The target was a cytoplasmic protein with this sequence: MKKILLVAFQGQPMCFIHVLLNGLELKTAGHECKIIIEGEATTLIPEIIKESHFLHGLYNQVKEAGLIEGVCKACSMKMQVFEQIEKTGLPLLDDMSGHPGMVKYIEKGFEIVNF

The starting antibody Fv, with its heavy chain (HC) and light chain (LC) each numbered sequentially, was: VH: QVQLVQSGAEVKKPGASVKVSCKASGYTSSFDTINWVRQAPGQGLEWMGEILPKYDFKYYDEKFQGRVTMTRDTSISTAYMELSRLRSDDTAVYYCARSNILENSGLDYWGQGTTVTVSS VL: DIQMTQSPSFLSASVGDRVTITCRASQSIGNNLAWYQQKPEKAPKRLIYKASTLASGVPSRFSGSGSGTEFTLTISSLQPEDFATYYCQQRETLPITFGQGTKLEIK

Modelled complex:
């Protein structure tokens, strides 16, 4: 069993789909997977939660599988989507000066893969 | 050796629905999608949408949103496209075609096409 | 949506000719372009993907080039069986869009 942290940075939906699909594949293969949403990828969240968004179904499968660790708080503020993300109830990660720190995942044995 | 085989021709009245099937053989990838493309007589190719059968991911072109439903039965390697509230301008050949959702491979294998005729 | 525009819409050429068909995207699509050949009453057949990669089983007289917004399909020495309609297609973004087609007639 591997422990994989997927970090999504890109705001392009077709880049983000790689994160969603890899997350589901890792879980299906019996690995532990966590997803952190940072940078421009934070801008996807307000749109992807709408039923009309083409990634909505995949996103919900990932969320219902418990794979979403959280969203970078500082990034969501910089991208001007903080209030929208706050309303989702997703964890806002800020333990490293407003950003998610990586050290705690490394110490737990996670391999980090950036998208 | 990948092969896509579609259901036979259909004749429908305006207002009816049609459901076309597409059976894949040699289909083994979790990331293969089935795309639906139609072609009216004498016209070009029109993409309708795609389905990723393993995760039931779907995307419909806006022109068909609300009228098209794409489903699958993975136990028999079959995808379906249903178009409702048919109009005469829905008369076309309907193709299924395979792609890979993670790669830019285009539509590498095509079904033989299913002629749908909508007439009063 | 990304609009794909082919030129010419209609082309007449002789066996042995070099033929070039162009495809323009309304915005950059990188190399996310494929070319298809369709003969009357047949399903399309993929010729080229990723702008320039020749599909398996396709004769080497076919080649593709371009990136961004401008793309070409070239047939280096036209054969009688190349009489068909040719389509370009992008998948940089959904929805997938096709060019309007280029009908190639052999003189």
């Amino acid at each position: 069993m591997k422990k994989i942290l997927l970090v999504a940075f890109q705001g392009q939906p077709m880049c983000f789909i790689h994160v969603l699909l890899n997350g589901l594949e890792l879980k299906t293969a019996g690995h532990e997977c966590k997803i952190i949403i940072e940078g421009e990828a934070t801008t996807l969240i307000p749109e992807i939660i709408k039923e009309s968004h083409f990634l909505h179904g995949l996103y919900n499968q990932v969320k219902e599988a418990g794979l979403i660790e959280g969203v970078c708080k500082a990034c969501s503020m910089k991208m001007q989507v903080f209030e929208q993300i706050e309303k989702t109830g997703l964890p806002l990660l800020d333990d490293m000066s407003g950003h998610p720190g990586m050290v705690k995942y490394i110490e737990k044995g996670f391999e980090i893969v950036n998208f | 050796q990948v092969q896509l085989v579609q259901s036979g021709a259909e004749v429908k009245k305006p207002g009816a629905s049609v459901k076309v099937s597409c059976k894949a053989s040699g289909y083994t990838s979790s990331f293969d999608t089935i795309n639906w493309v139609r072609q009216a007589p004498g016209q070009g190719l029109e993409w309708m949408g795609e389905i990723l059968p393993k995760y039931d991911f779907k995307y419909y072109d806006e022109k068909f949103q609300g009228r098209v439903t794409m489903t699958r039965d993975t136990s028999i390697s079959t995808a379906y496209m249903e178009l409702s509230r048919l109009r005469s301008d829905d008369t076309a050949v309907y193709y299924c075609a395979r792609s890979n959702i993670l790669e830019n491979s285009g539509l590498d294998y095509w079904g033989q096409g299913t002629t749908v005729t909508v007439s009063s | 949506d990304i609009q794909m525009t082919q030129s010419p819409s209609f082309l007449s050429a002789s066996v042995g000719d070099r033929v070039t068909i162009t495809c323009r995207a309304s915005q950059s699509i990188g190399n996310n372009l494929a070319w298809y050949q369709q003969k009357p009453e047949k399903a399309p057949k993929r010729l080229i993907y990723k702008a320039s990669t020749l599909a398996s089983g396709v004769p080497s007289r076919f080649s593709g080039s371009g990136s961004g917004t401008e793309f070409t399909l070239t047939i280096s020495s036209l054969q009688p069986e190349d009489f068909a309609t040719y389509y370009c297609q992008q998948r940089e973004t959904l929805p997938i869009t096709f060019g309007q087609g280029t009908k190639l007639e052999i003189k």

All structures and outcomes here were computed, and none was measured in the lab.

Owing to HC F to M at position 31 and LC I to V at position 29, the complex was predicted to weaken sharply. HC F31, in CDR-H1, had rested against target L21 and E25, while LC I29 had no steady contact with the target. The variant could not be placed reliably, leaving the cause unclear.

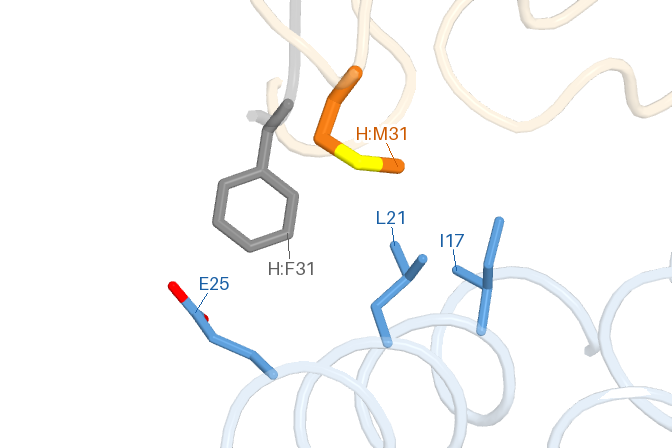
HC F to M at position 31 near target I17, L21 and E25, with the old side chain gray, the new one orange and the target's residues blue. These views use one predicted model apiece and draw its polar contacts as dashes; some don't hold up in repeat predictions, and the text doesn't count them.

As for HC S to K at position 30 and L to W at position 52, the antibody ended up with far worse predicted binding. HC S30 had only grazed target E25, and HC L52, in CDR-H2, had leaned on target L21. No trustworthy binding geometry emerged; tryptophan may have been too bulky there.

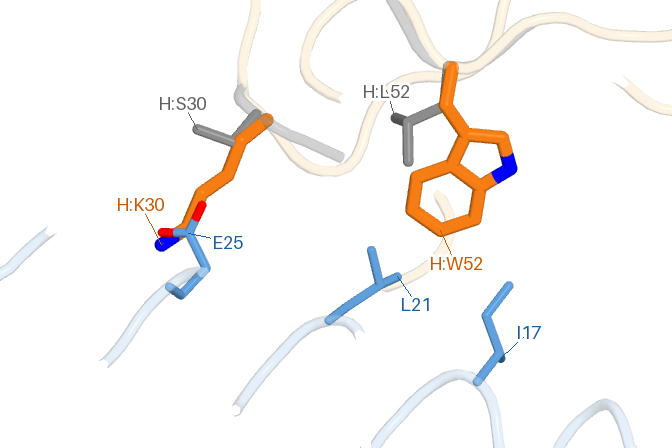
HC L to W at position 52 and S to K at position 30, overlaid on the parent pose near target I17, L21 and E25.

In the variant with HC T to S at position 33, HC I to L at position 101 and LC R to K at position 91, predicted recognition was much poorer. HC I101, in CDR-H3, had touched target I17, LC R91 had brushed target M14, and HC T33 had no regular partner. Although each mutation was conservative, together they left the antibody's position uncertain.

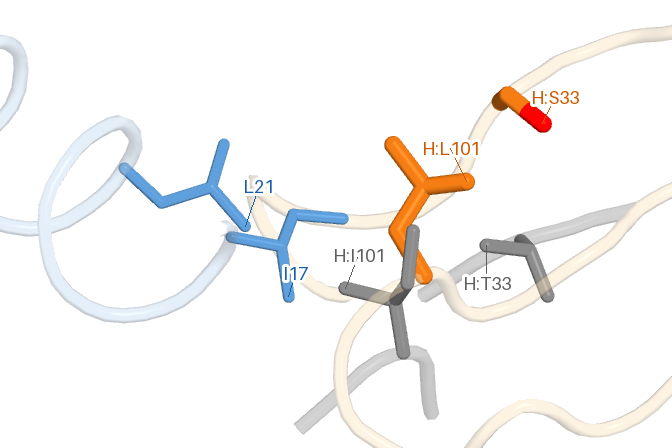
HC I to L at position 101 and T to S at position 33, with target I17 and L21.

The binder with HC F to L at position 31 and Y to I at position 55 was predicted to fall far short of the parent sequence. HC Y55, in CDR-H2, had nestled against target L21, L24 and L58, with a hydrogen bond to E25 and a backbone hydrogen bond to Q61. Isoleucine has neither ring nor hydroxyl, which may help explain why no convincing complex appeared.

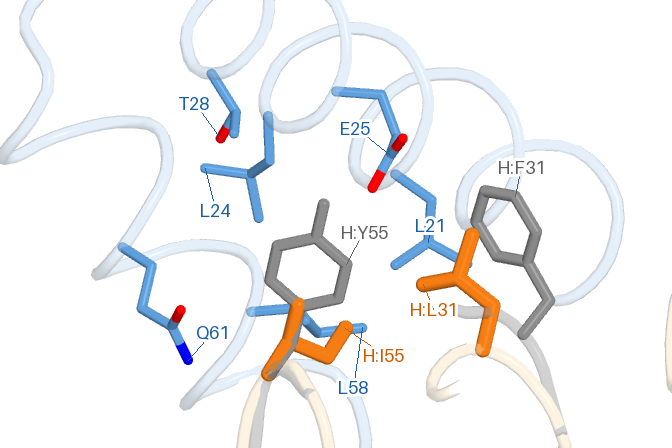
HC Y to I at position 55 and F to L at position 31, overlaid on the parent pose near target L21, L24, E25 and L58.

With HC F to K at position 31, Y to K at position 55 and L to N at position 102, the modelled complex weakened greatly. All three original side chains had covered target L21, and HC L102 also met target H18. Charged and polar replacements probably suited this greasy patch poorly, though their placement was unresolved.

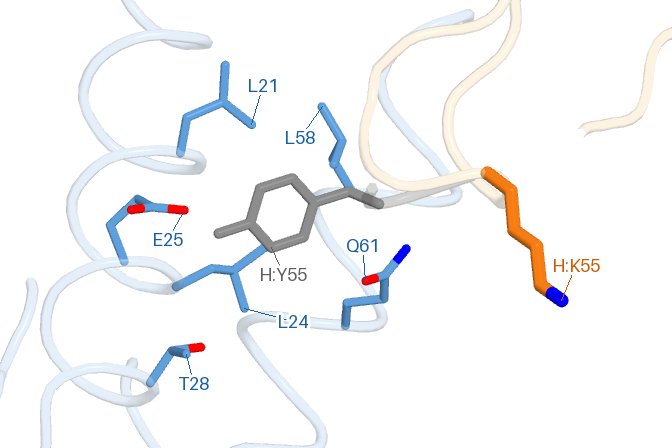
HC Y to K at position 55, overlaid on the parent pose near target L21, L24, E25 and L58.

As for HC F to M at position 31 with LC T to D at position 93, the antibody ended up with far better predicted binding, and this became the parent sequence. Flexible methionine kept the contacts with target L21 and E25, and HC I101 now also reached L21. LC position 93, in CDR-L3, had no lasting target contact before or after. Since the same methionine appeared in the first variant, the accompanying LC mutation evidently mattered, for reasons the contacts did not reveal.

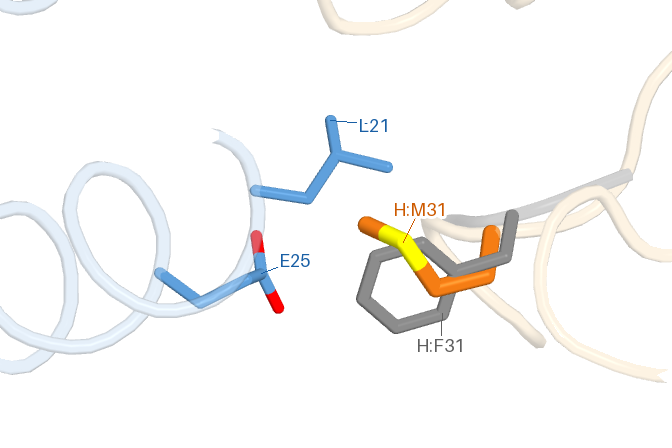
HC F to M at position 31, with target L21 and E25.

In the variant with HC M to F at position 31, HC D to L at position 32 and LC I to L at position 96, computed recognition was much poorer. Of these residues, only HC M31 had consistently touched the target, at L21 and E25. Without a dependable structure or separate tests, the loss could not be pinned on restoring phenylalanine.

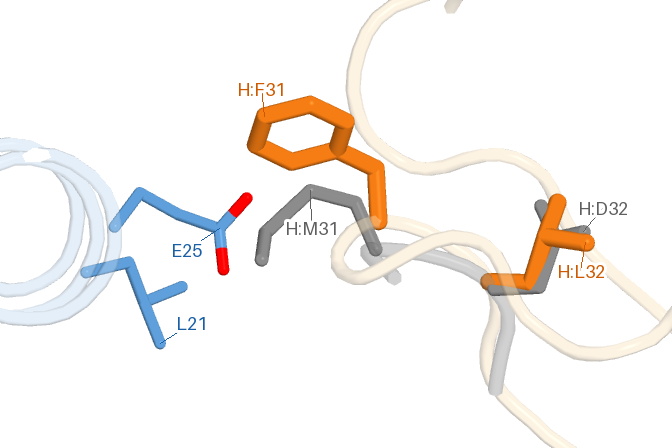
HC M to F at position 31 and D to L at position 32, overlaid on the parent pose near target L21 and E25.

The binder with HC D to E at position 32 and S to K at position 105 roughly matched the parent sequence in predicted binding. Neither position engaged the target steadily before or after, which probably explained the tolerance. The mutations were not carried forward.

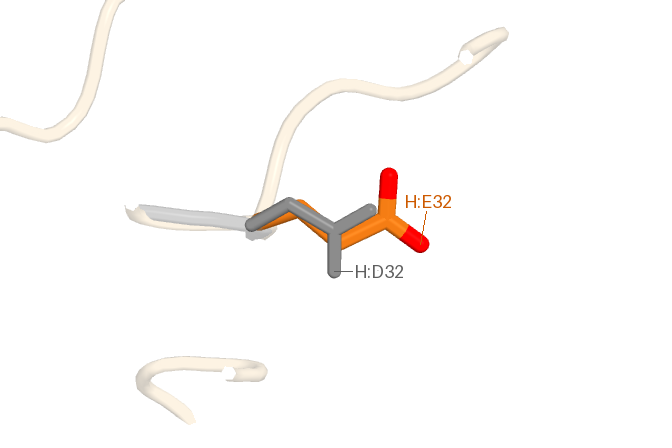
HC D to E at position 32, with no target residue close enough to draw.

Owing to HC K to R at position 54, Y to W at position 55 and F to I at position 57, the complex was predicted to weaken severely. HC K54 had formed a salt bridge with target E25, and HC F57 had lain against target I17, F54 and L58. No reliable arrangement was found despite the conserved charge and hydrophobic character, suggesting that shape mattered in CDR-H2.

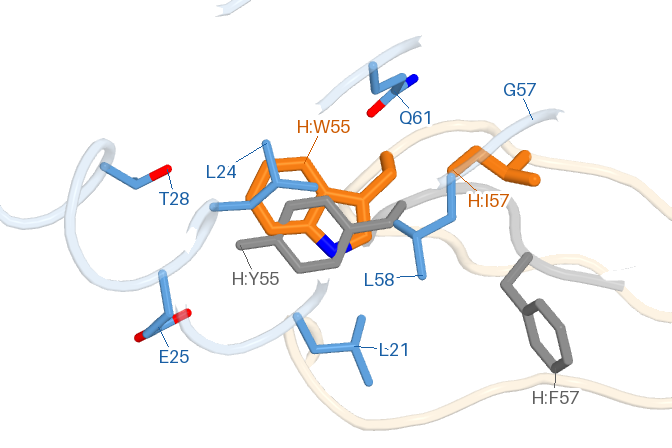
HC Y to W at position 55 and F to I at position 57, with target L21, L24, E25 and L58.

As for HC M to Y at position 31, HC S to G at position 99 and LC A to S at position 55, modelled binding ended up far worse. HC Y31 kept methionine's contacts and added a hydrogen bond to target E25, but HC Y55 lost its hold on E25 and HC L52 slipped off target L21. The two tyrosines may have competed for one glutamate. The other mutated positions made no steady target contacts but could have acted indirectly.

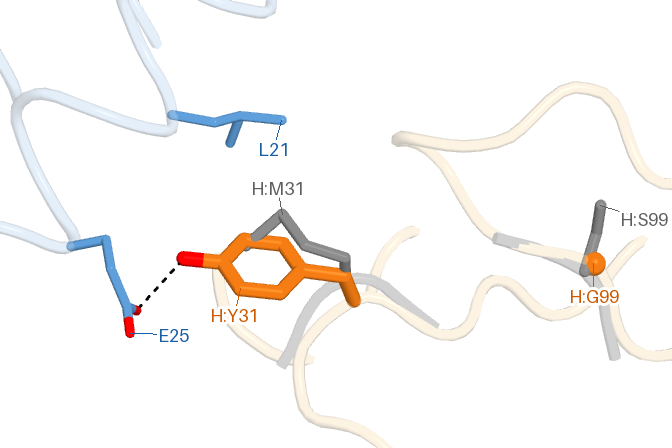
HC M to Y at position 31 and S to G at position 99, with target L21 and E25.

In the variant with HC F to D at position 57 and I to L at position 101, predicted recognition dropped steeply, and the binding mode was uncertain. Both original residues had contacted target I17, with HC F57 also covering target F54 and L58. Burying aspartate's charge among those nonpolar side chains would likely be costly.

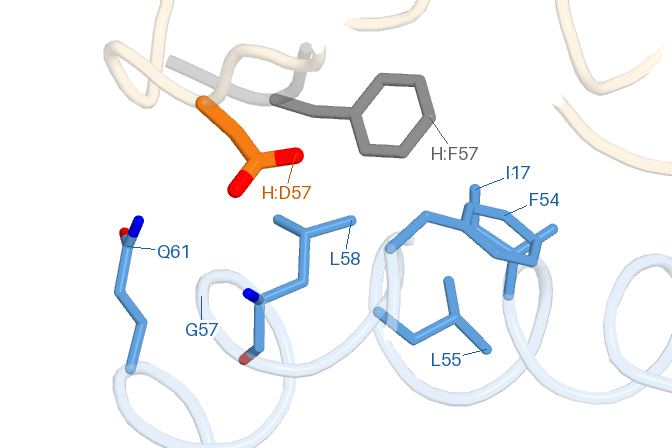
HC F to D at position 57, with target I17, F54 and L58.

The binder with HC K to Q at position 54, Y to F at position 55 and F to I at position 57 was predicted to underperform the parent sequence badly. It lacked both the charge and the hydroxyl that had held target E25, as well as the ring against target I17, F54 and L58. Any of these losses might explain why it found no well-defined fit.

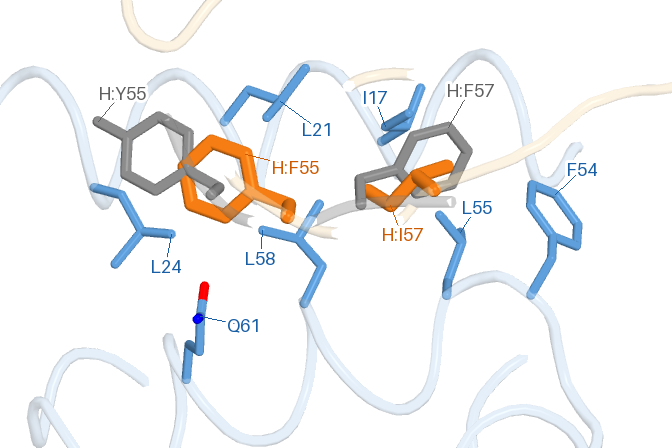
HC Y to F at position 55 and F to I at position 57, with target I17, L21, F54 and L58.

With HC P to L at position 53, HC S to K at position 105 and LC P to E at position 95, the modelled complex strengthened greatly, making this the new parent sequence. None of these positions steadily touched the target before or after, yet the CDR-H2 contacts shifted. HC D56 now met target G57, with a backbone-to-backbone hydrogen bond to L58 and a backbone hydrogen bond to Q61. HC L52 loosened from target L21, while HC Y55 left target L21 and L58 and hydrogen-bonded to T28 as well as E25. Removing the rigid HC proline may have let the loop resettle, though no variant tested that alone.

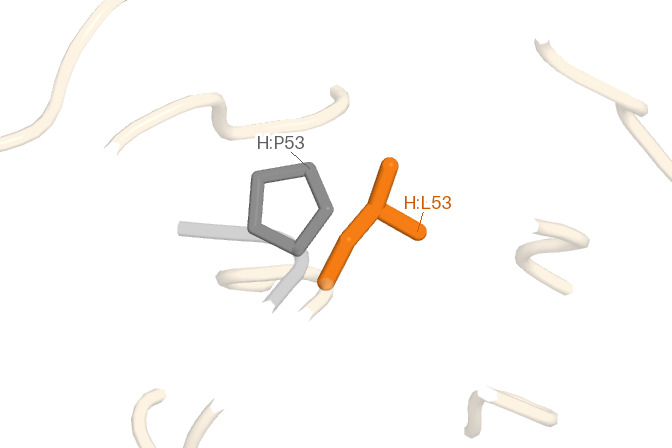
HC P to L at position 53, with no target residue close enough to draw.

As for HC L to F at position 52 and LC L to F at position 94, the antibody ended up with much worse predicted binding. LC L94 had touched target F54, and its replacement also reached P13, M14 and I17. HC F52 pressed on target L21, which leucine had only skimmed. Despite further gains nearby, HC Y55, F57 and I101 lost packing against target E25, L58 and I17, respectively. The larger rings may have displaced more useful contacts.

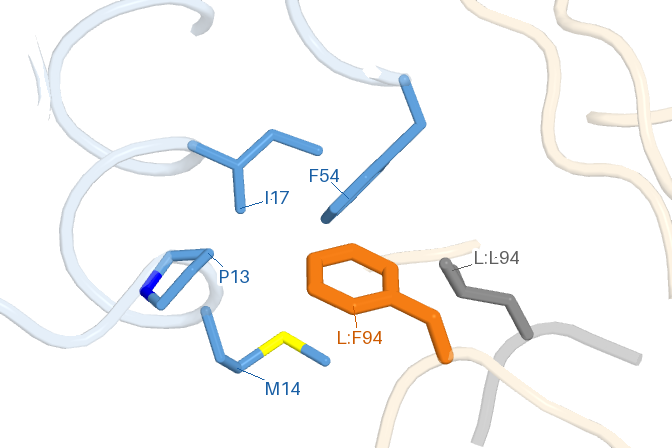
LC L to F at position 94, with target P13, M14, I17 and F54.

In the variant with HC M to Y at position 31 and Y to R at position 55, computed recognition was far poorer. HC Y31 still met target L21 and E25. HC R55 lay along target L21, L24 and L58 and kept the hydrogen bond to T28, but not the one to E25. HC K54 also lost its salt bridge, so a looser grip on target E25 was a plausible cause.

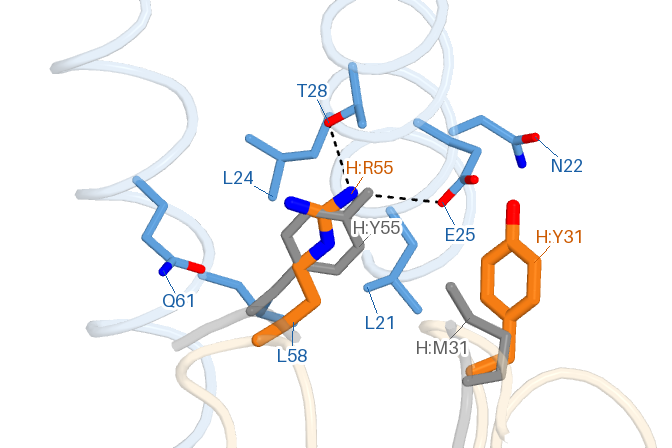
HC Y to R at position 55 and M to Y at position 31, with target L21, L24, E25, T28 and L58.

The best design overall carried HC F to M at position 31, P to L at position 53 and S to K at position 105, plus LC T to D at position 93 and P to E at position 95. It had a confidently modelled interface and was predicted to bind far better than the start: VH: QVQLVQSGAEVKKPGASVKVSCKASGYTSSMDTINWVRQAPGQGLEWMGEILLKYDFKYYDEKFQGRVTMTRDTSISTAYMELSRLRSDDTAVYYCARSNILENKGLDYWGQGTTVTVSS VL: DIQMTQSPSFLSASVGDRVTITCRASQSIGNNLAWYQQKPEKAPKRLIYKASTLASGVPSRFSGSGSGTEFTLTISSLQPEDFATYYCQQREDLEITFGQGTKLEIK

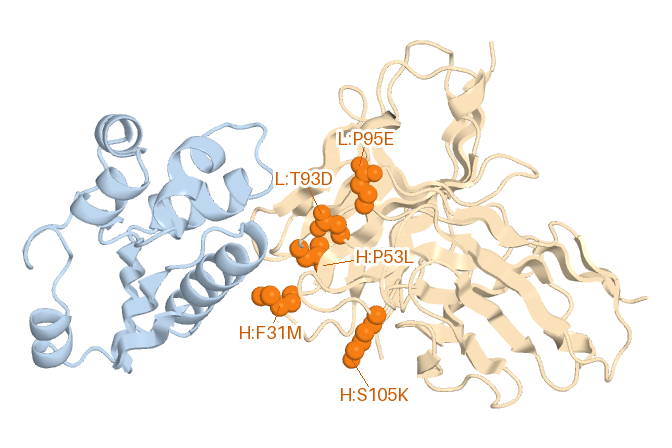
The whole final complex, with the target pale blue, the antibody pale orange and side chains that differ from the start as orange spheres.

For this target, the predictions favored a polar grip on E25 beside well-fitted hydrophobic packing. The grip came from a positive charge at HC K54 and hydroxyls at HC S30 and Y55, while HC D56 added backbone hydrogen bonds with target L58 and Q61. Medium-sized nonpolar side chains at HC M31 and L102 covered target L21, and HC I101 covered target I17. Aromatic HC F57 and Y59 joined LC L94 around target F54.

The predictions disfavored variants that replaced HC K54, Y55, F57 or I101, or that put tyrosine at HC position 31 or aromatic bulk at HC position 52 or LC position 94, although these mutations always came with others. They favored keeping the central contacts and varying the loop positions around them.